The starting design is an antibody Fv, with a heavy chain (HC) and a light chain (LC), set against the bacterial UPF0235 protein NIDE3568.

Starting design: VH: QVQLQESGPGLVKPSQTLSLTCSFSGFSLPIKYLIFGWIRQPSGKGLEWLAHIRLSGFERYNPSLKSRLTISKDTSKNQVSLKITSVTAADTAVYFCAHLRQYEFYFDYWGQGTLVTVSS VL: DIQMTQSTSSLSASVGDRVTITCRASQSIEGEVNWYQQKPGKAVKLLIYYMSKLYSGVPSRFSGSGSGTDYTLTISSLQQEDFATYFCQQFYQPSLTFGQGTKLEIK

Target: MREPQATEREQAVRATSEGVTISVHVQPKASRSECAGLHGHAVKIRIAAPPADGAANAELCRFLARCCEVPLSAVHILSGAGSRQKRVLVKGRTAEQVRAQLHLE

The two are predicted to dock like this:
């Protein structure tokens, strides 16, 4: 049974009254931006940007906006701007839609 | 081996609805992760993106044509379809189906195209 | 919509030449451009994505560069099989647009 992965997936991507929050673990300096699946209670995302302030965060928001096909203005880092562990809000999609767009099984 | 093949009517009369189907095979990713787009090319002219659909169920349309376009999927048949209503001679083109990559929005696999002529 | 302009519709060159094909965006697109090759009777092929990244299986003689509004595709030493039409495509905005194409012909 895949219940532990389903629980992790539900904890990593959660519906809220304002949209969907995503717990993200960022790996900067990647050759391309991509979702690398679940790691514990977070979505591991490789980011094609240096870890320098602002660059990885801007690329992360652009990546999520494009994967979910929402405007960039619908994506907000809620916490962890200076950390590899972040919480990100995506407006305009359901949690189920976001999980599908990030290829989370 | 990835394959895409367009199927269309060849000839359509003005004011009618143009219907196209793209059959796909050979992708290694789960089907729900695939994204397919339609691009057209009038004779001697450039390429025009029309629409794309994520097989998870979300679609996007070229805003200049949105009122006339419907893109749809049939995952049980490995097919994506496009309808264009109220066609005119301006819709005469070769129509391509292509697979779309979700972040960089590039079309990595294309069909050979199918010619549709709008003529009375 | 962002318009992509390939000011040269046709370009003549000889095998072995270095060829540059240009594309100008109607606004800055921050390198968010892809390049394609089209030959008559053949499927369109992706060459370069995200301005400068070579797609798998594409010969290393192809390269891309640019910034702001101005982007180029370069073929360092033209081969017989490179005679084709080349298109740029922006993905900076969700309304994807292509240039009108540059046909590369044998001199």

All structures and changes in binding described here are computed predictions, not laboratory measurements. Numbering runs sequentially along each chain, and residues without an HC or LC label belong to the target.

The heavy chain supplies most of the interface. Its third loop lies against the target helix bearing E59, F63, R66 and C67, its second loop gathers around E69 and Q101, and its first reaches H103. The light chain adds contacts at R66 and S31. Each trial makes one or more swaps in the working design, the best one so far.

## Trial 1: HC Y33L

HC Y33, in the first heavy loop, rests against H103 and hydrogen-bonds to its backbone. Swapping it for leucine gives a large predicted loss. The variant cannot be placed reliably on the target, but leucine has neither ring nor hydroxyl, so it probably preserves neither interaction well.

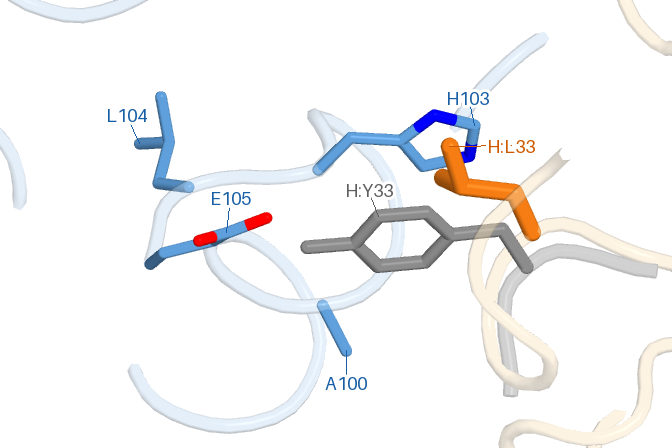
HC Y33L overlaid on the working design's pose, with the old side chain gray, the new one orange and target residues A100, H103, L104 and E105 blue. Only one of the repeated predictions is pictured each time, with dashes for its possible hydrogen bonds; the text counts only contacts that most of the models share.

## Trial 2: HC R54I

Isoleucine replaces HC R54, a second-loop residue that forms a salt bridge with E69 and hydrogen-bonds to Q101 and the backbones of R66 and C67. The predicted loss is large, and no dependable pose emerges. A short hydrocarbon side chain is presumably a poor partner for this cluster of oxygen atoms.

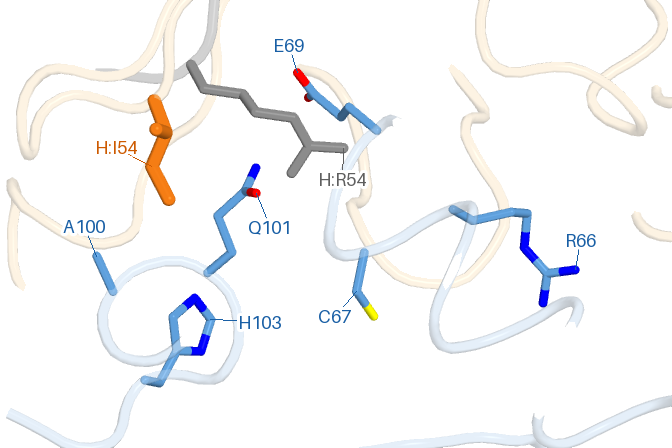
HC R54I beside target R66, C67, E69 and Q101.

## Trial 3: HC F58H + Y103F + Y106W + LC K53V

HC F58 lies against Q97 and Q101, while HC Y103 hydrogen-bonds to E59 and nestles among S33, R62, F63 and R66. HC Y106 grazes R32, and LC K53 bonds to the S31 backbone. Together the swaps bring a large predicted loss and leave the pose uncertain. Lost hydrogen bonds may contribute, but this trial cannot single out a swap.

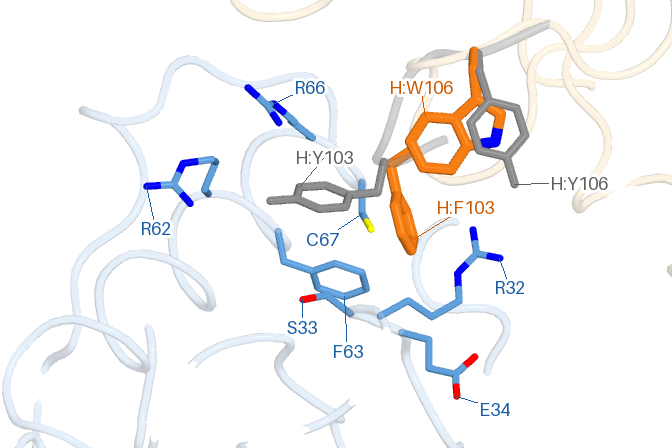
HC Y103F + Y106W overlaid on the working design's pose, near target R32, S33, F63 and R66.

## Trial 4: LC F91P

LC F91, in the third light loop, leans on R66. With proline in its place, predicted binding is essentially unchanged, and the swap is not kept. Proline only brushes R66, while heavy-chain contacts rearrange: HC Q102 gains a hydrogen bond to H103 as HC Y33 loses its own. The ring seems dispensable here, perhaps because such adjustments compensate.

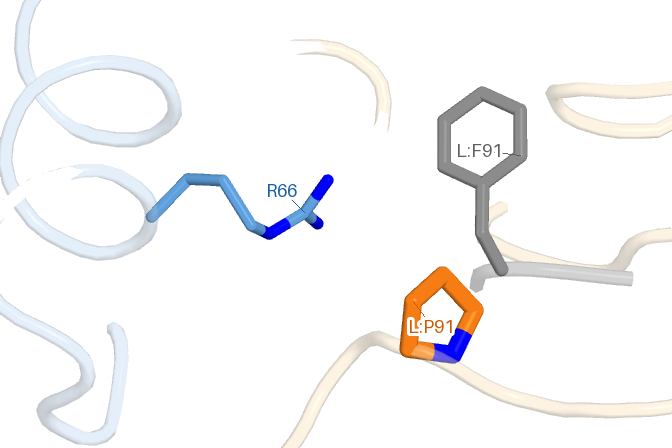
LC F91P next to target R66.

## Trial 5: HC P30H + Q102S + F105E + LC F91S

HC P30 just reaches E105, HC Q102 sits against C67, and both HC F105 and LC F91 press on R66. The combination produces a large predicted loss. There is no trustworthy pose to inspect. Removing both rings from R66 may cost more than a new glutamate can repay, though the other swaps could equally be responsible.

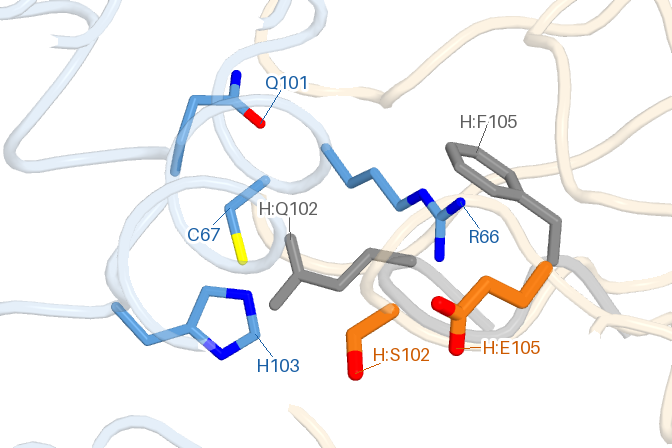
HC Q102S + F105E overlaid on the working design's pose, with target R66, C67, Q101 and H103.

## Trial 6: HC F105R

HC F105, whose ring lies against R66, becomes arginine. The result is a predicted gain, and the swap enters the working design.

The arginine still lies along R66, but it also hydrogen-bonds to that residue's backbone and forms a salt bridge with E69. These additions probably outweigh the cost of bringing positive charges together. Elsewhere, HC K32 pairs with E105 and the HC Y103 backbone bonds to R66, while the hydrogen bonds from HC Y33 to H103 and HC R54 to Q101 drop out.

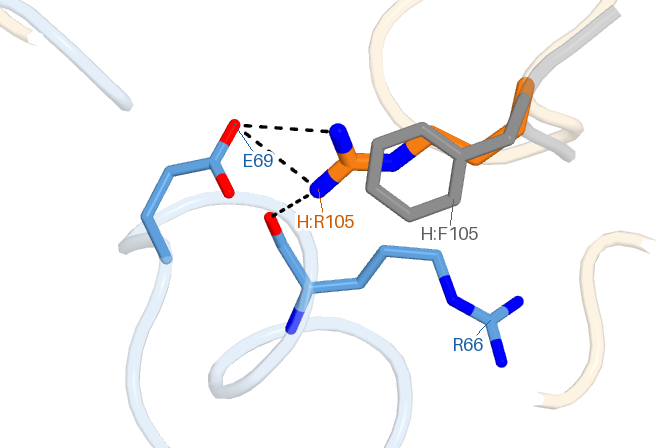
HC F105R with target R66 and E69.

## Trial 7: HC R60S

Serine replaces HC R60, which holds E69 through a salt bridge and a hydrogen bond to its backbone. A predicted loss follows. Serine still hydrogen-bonds to E69 but cannot offset its charge, which may matter in this setting. HC R54 and HC Q102 also lose contacts with C67, so the cost need not be purely local.

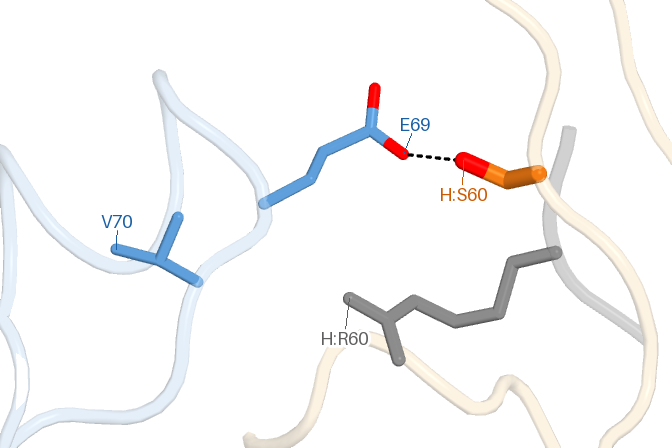
HC R60S beside target E69 and V70.

## Trial 8: HC Y103F

HC Y103 touches S33, F63 and R66 and hydrogen-bonds to E59. Phenylalanine keeps its ring and removes only the hydroxyl. This causes a large predicted loss, with no reliable placement on the target. The hydroxyl appears important, probably as a polar anchor for the ring, and its removal could be enough to explain trial 3.

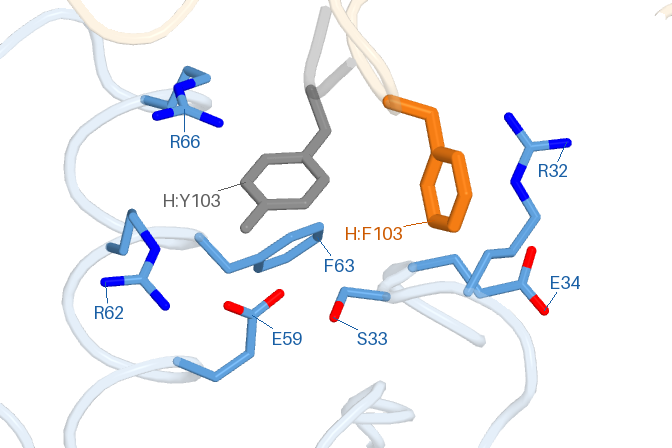
HC Y103F overlaid on the working design's pose, among target S33, E59, F63 and R66.

## Trial 9: HC E104D

HC E104 forms a salt bridge with R32 in a target loop, and aspartate offers the same charge on a side chain one carbon shorter. The outcome is a large predicted loss. With the pose unresolved, the reason is tentative, but reach may matter as much as charge in meeting R32.

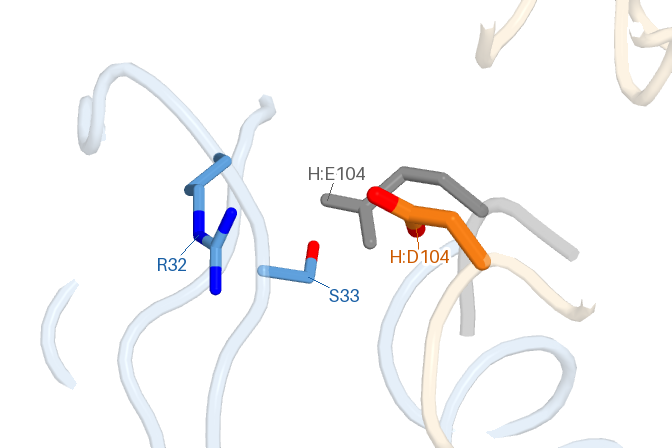
HC E104D near target R32 and S33.

## Trial 10: HC Q102H

Histidine takes the place of HC Q102, which touches C67 and hydrogen-bonds to the Q101 backbone. The swap leads to a predicted loss. Histidine keeps the C67 contact but not the hydrogen bond, the binder shifts, and the HC Y103 backbone loses its bond to R66. A rigid ring seems to fit here less well than an amide.

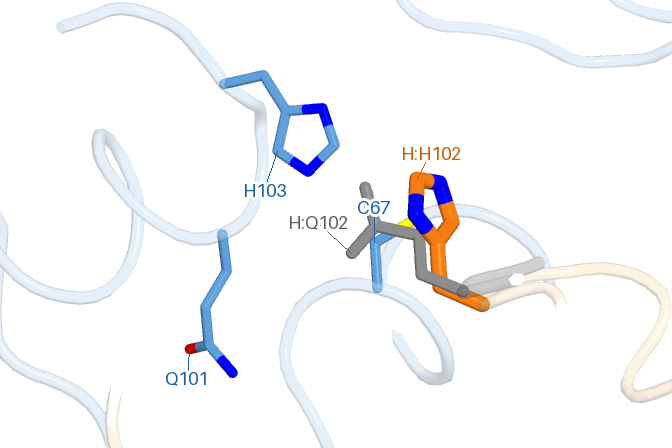
HC Q102H with target C67, Q101 and H103.

## Trial 11: HC L55M + R101N + LC Y92V + L96F

HC R101 sits near the similarly charged R32, and LC Y92 skims R66. Neither HC L55 nor LC L96 makes lasting contact with the target. The set yields a predicted gain, and all four swaps are carried forward.

HC N101 only grazes R32, and the other new side chains have no consistent target partner. Packing changes elsewhere, with HC H52 and HC F58 settling on E69 and HC Q102 on H103, while HC K32 loses its salt bridge. Relief of repulsion at R32 is a plausible reason for the gain, but no variant tests HC R101N alone.

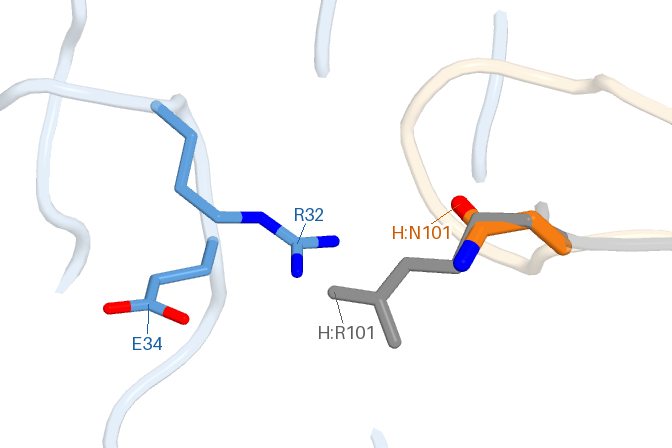
HC R101N near target R32 and E34.

## Trial 12: HC R60S

The serine swap returns in the updated working design, where HC R60 still holds E69 but also lies near the positive R93. Predicted binding stays about level, and arginine is retained. Serine scarcely reaches E69, so lost attraction may be balanced by reduced repulsion from R93. Comparison with trial 7 shows how a swap's effect can depend on its surroundings.

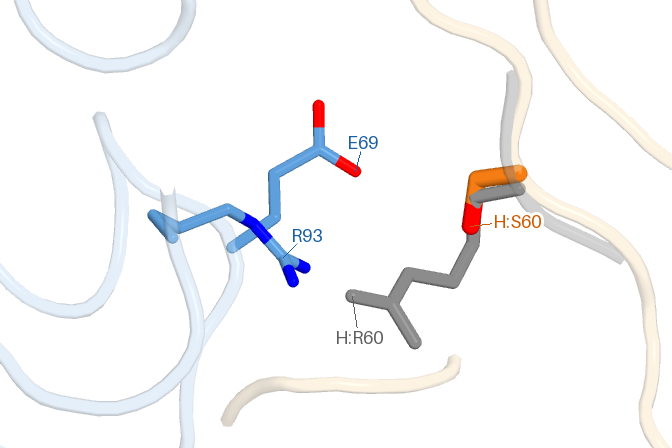
HC R60S with target E69 and R93.

## Trial 13: HC Y103N

HC Y103, now seated against E34, C35, F63 and C67, becomes asparagine. A large predicted loss results. Asparagine keeps the F63 contact and the bond from its own backbone to R66, but gives up the rest of the packing. Read alongside trial 8, this suggests that the site needs both the bulk of the ring and its polar tip.

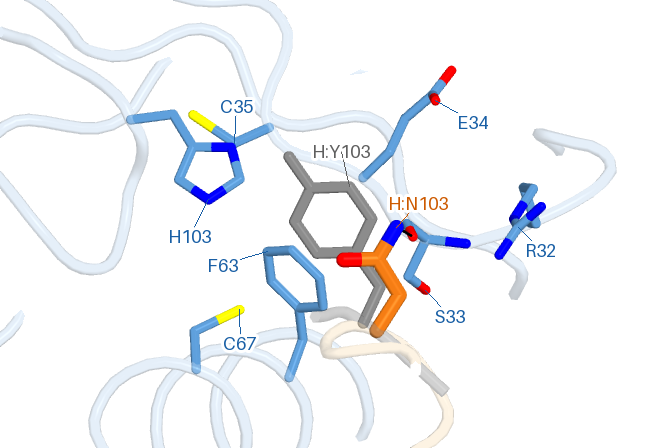
HC Y103N among target E34, C35, F63 and C67.

## Trial 14: HC Q102N

HC Q102 hydrogen-bonds to the Q101 backbone and rests on H103. Shortening it to asparagine gives a predicted gain, and the swap is kept. Asparagine preserves both interactions and adds a hydrogen bond to H103, while HC R54 regains its bond to the C67 backbone. The shorter side chain probably places the amide better between its partners.

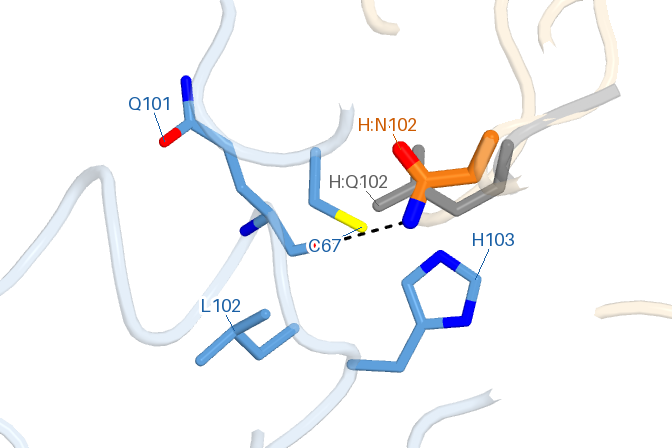
HC Q102N beside target C67, Q101 and H103.

## Trial 15: HC S56M + F58Y + LC E32Y + F91Y

HC S56 lightly touches A100, and HC F58 lies against E69 and R93. LC E32 forms a salt bridge with R66, which LC F91 also contacts. These swaps amount to a predicted loss.

HC M56 reaches A100 and E105, HC Y58 moves to Q97 and A100, LC Y32 hydrogen-bonds to E59 and R62, and LC Y91 stays on R66. However, R66 loses its light-chain charge partner, and HC E104 turns from R32 to R66. The disturbed charge pairing may outweigh the new contacts, although the swaps cannot be judged separately.

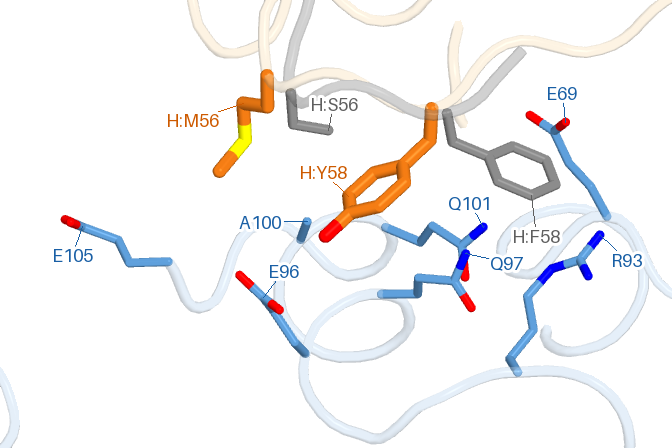
HC S56M + F58Y with target E69, R93, Q97, A100 and E105.

## Trial 16: HC N102H + LC E30N + F91Y + Q93Y

HC N102 bonds to H103 and the Q101 backbone. LC E30 rests on R62 and LC F91 on R66, while LC Q93 has no regular target contact. The variant shows a predicted loss.

LC Y93 gains packing against E69, V70 and P71, LC Y91 remains on R66, and LC N30 nearly leaves R62. HC H102 keeps the bond to Q101 but not to H103, and HC Y33 loses its bonds to the target backbone. Trial 10 makes histidine a reasonable suspect, without clearing the other swaps.

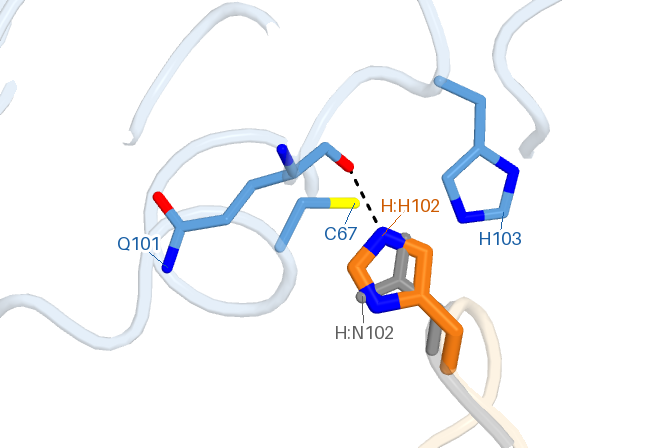
HC N102H near target C67, Q101 and H103.

## Trial 17: HC N102G + Y103A + LC Y49F + K53N

HC N102 links Q101 and H103, while HC Y103 lies among E34, C35, F63 and C67 and bonds to the C35 backbone. The framework residue LC Y49 grazes R32, and LC K53 bonds to the S31 backbone. Replacing them brings a large predicted loss.

HC G102 merely brushes R66 and C67, HC A103 keeps only F63 and its backbone bond to R66, and both light-chain positions disengage. Stripping side chains from the third heavy loop is the likely cause, consistent with the other swaps at HC Y103.

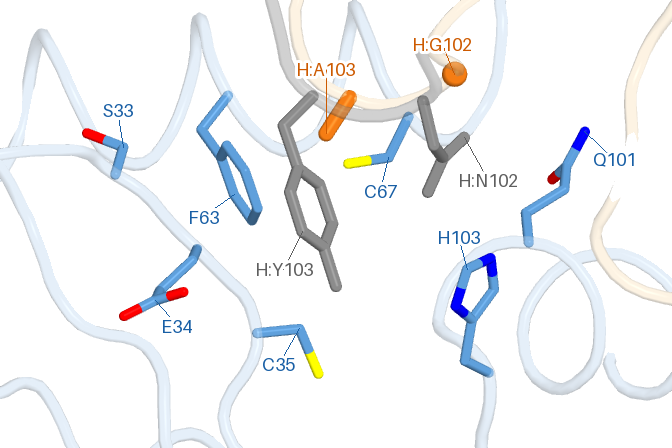
HC N102G + Y103A among target E34, C35, F63, C67, Q101 and H103.

## The resulting design

The best design is the one from trial 14, carrying HC L55M + R101N + Q102N + F105R + LC Y92V + L96F. It shows a large predicted gain over the start, and its interface is modelled with confidence.

Final design: VH: QVQLQESGPGLVKPSQTLSLTCSFSGFSLPIKYLIFGWIRQPSGKGLEWLAHIRMSGFERYNPSLKSRLTISKDTSKNQVSLKITSVTAADTAVYFCAHLNNYERYFDYWGQGTLVTVSS VL: DIQMTQSTSSLSASVGDRVTITCRASQSIEGEVNWYQQKPGKAVKLLIYYMSKLYSGVPSRFSGSGSGTDYTLTISSLQQEDFATYFCQQFVQPSFTFGQGTKLEIK

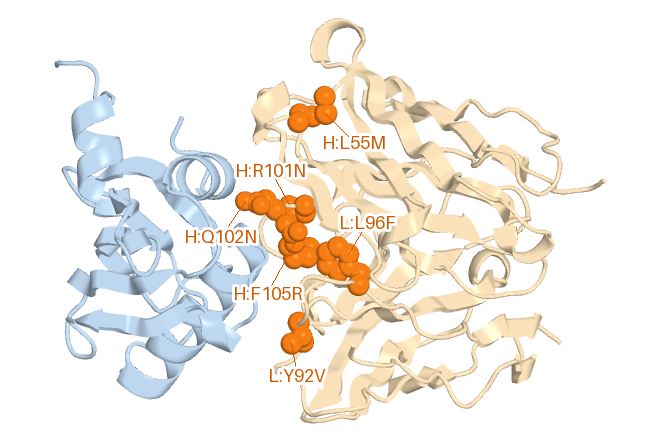
The whole final complex, with the target pale blue, the binder pale orange and side chains that differ from the start as orange spheres.

The predictions favor an interface centered on the third heavy loop. HC 102 does best with a short amide that bonds to Q101 and H103. HC 103 calls for tyrosine, with its ring against F63 and C67 and its hydroxyl available for bonding. HC 104 favors glutamate, apparently for its reach to R32, and HC 105 favors an arginine that lies along R66 and pairs with E69.

Around this center, they favor HC Y33 against H103 and HC R54 against E69. Trials with several swaps give weaker support to a neutral residue at HC 101 and an acid at LC 32 facing R66. LC 91 tolerates proline in the starting design, and the value of HC R60 depends on context.

The changes to avoid are shrinking HC Y103 or removing its hydroxyl, shortening HC E104, placing histidine at HC 102, and putting aliphatic side chains at HC 33 or HC 54. Extra packing at the edges is not predicted to help when the central hydrogen bonds and charge pairs are disturbed along with it.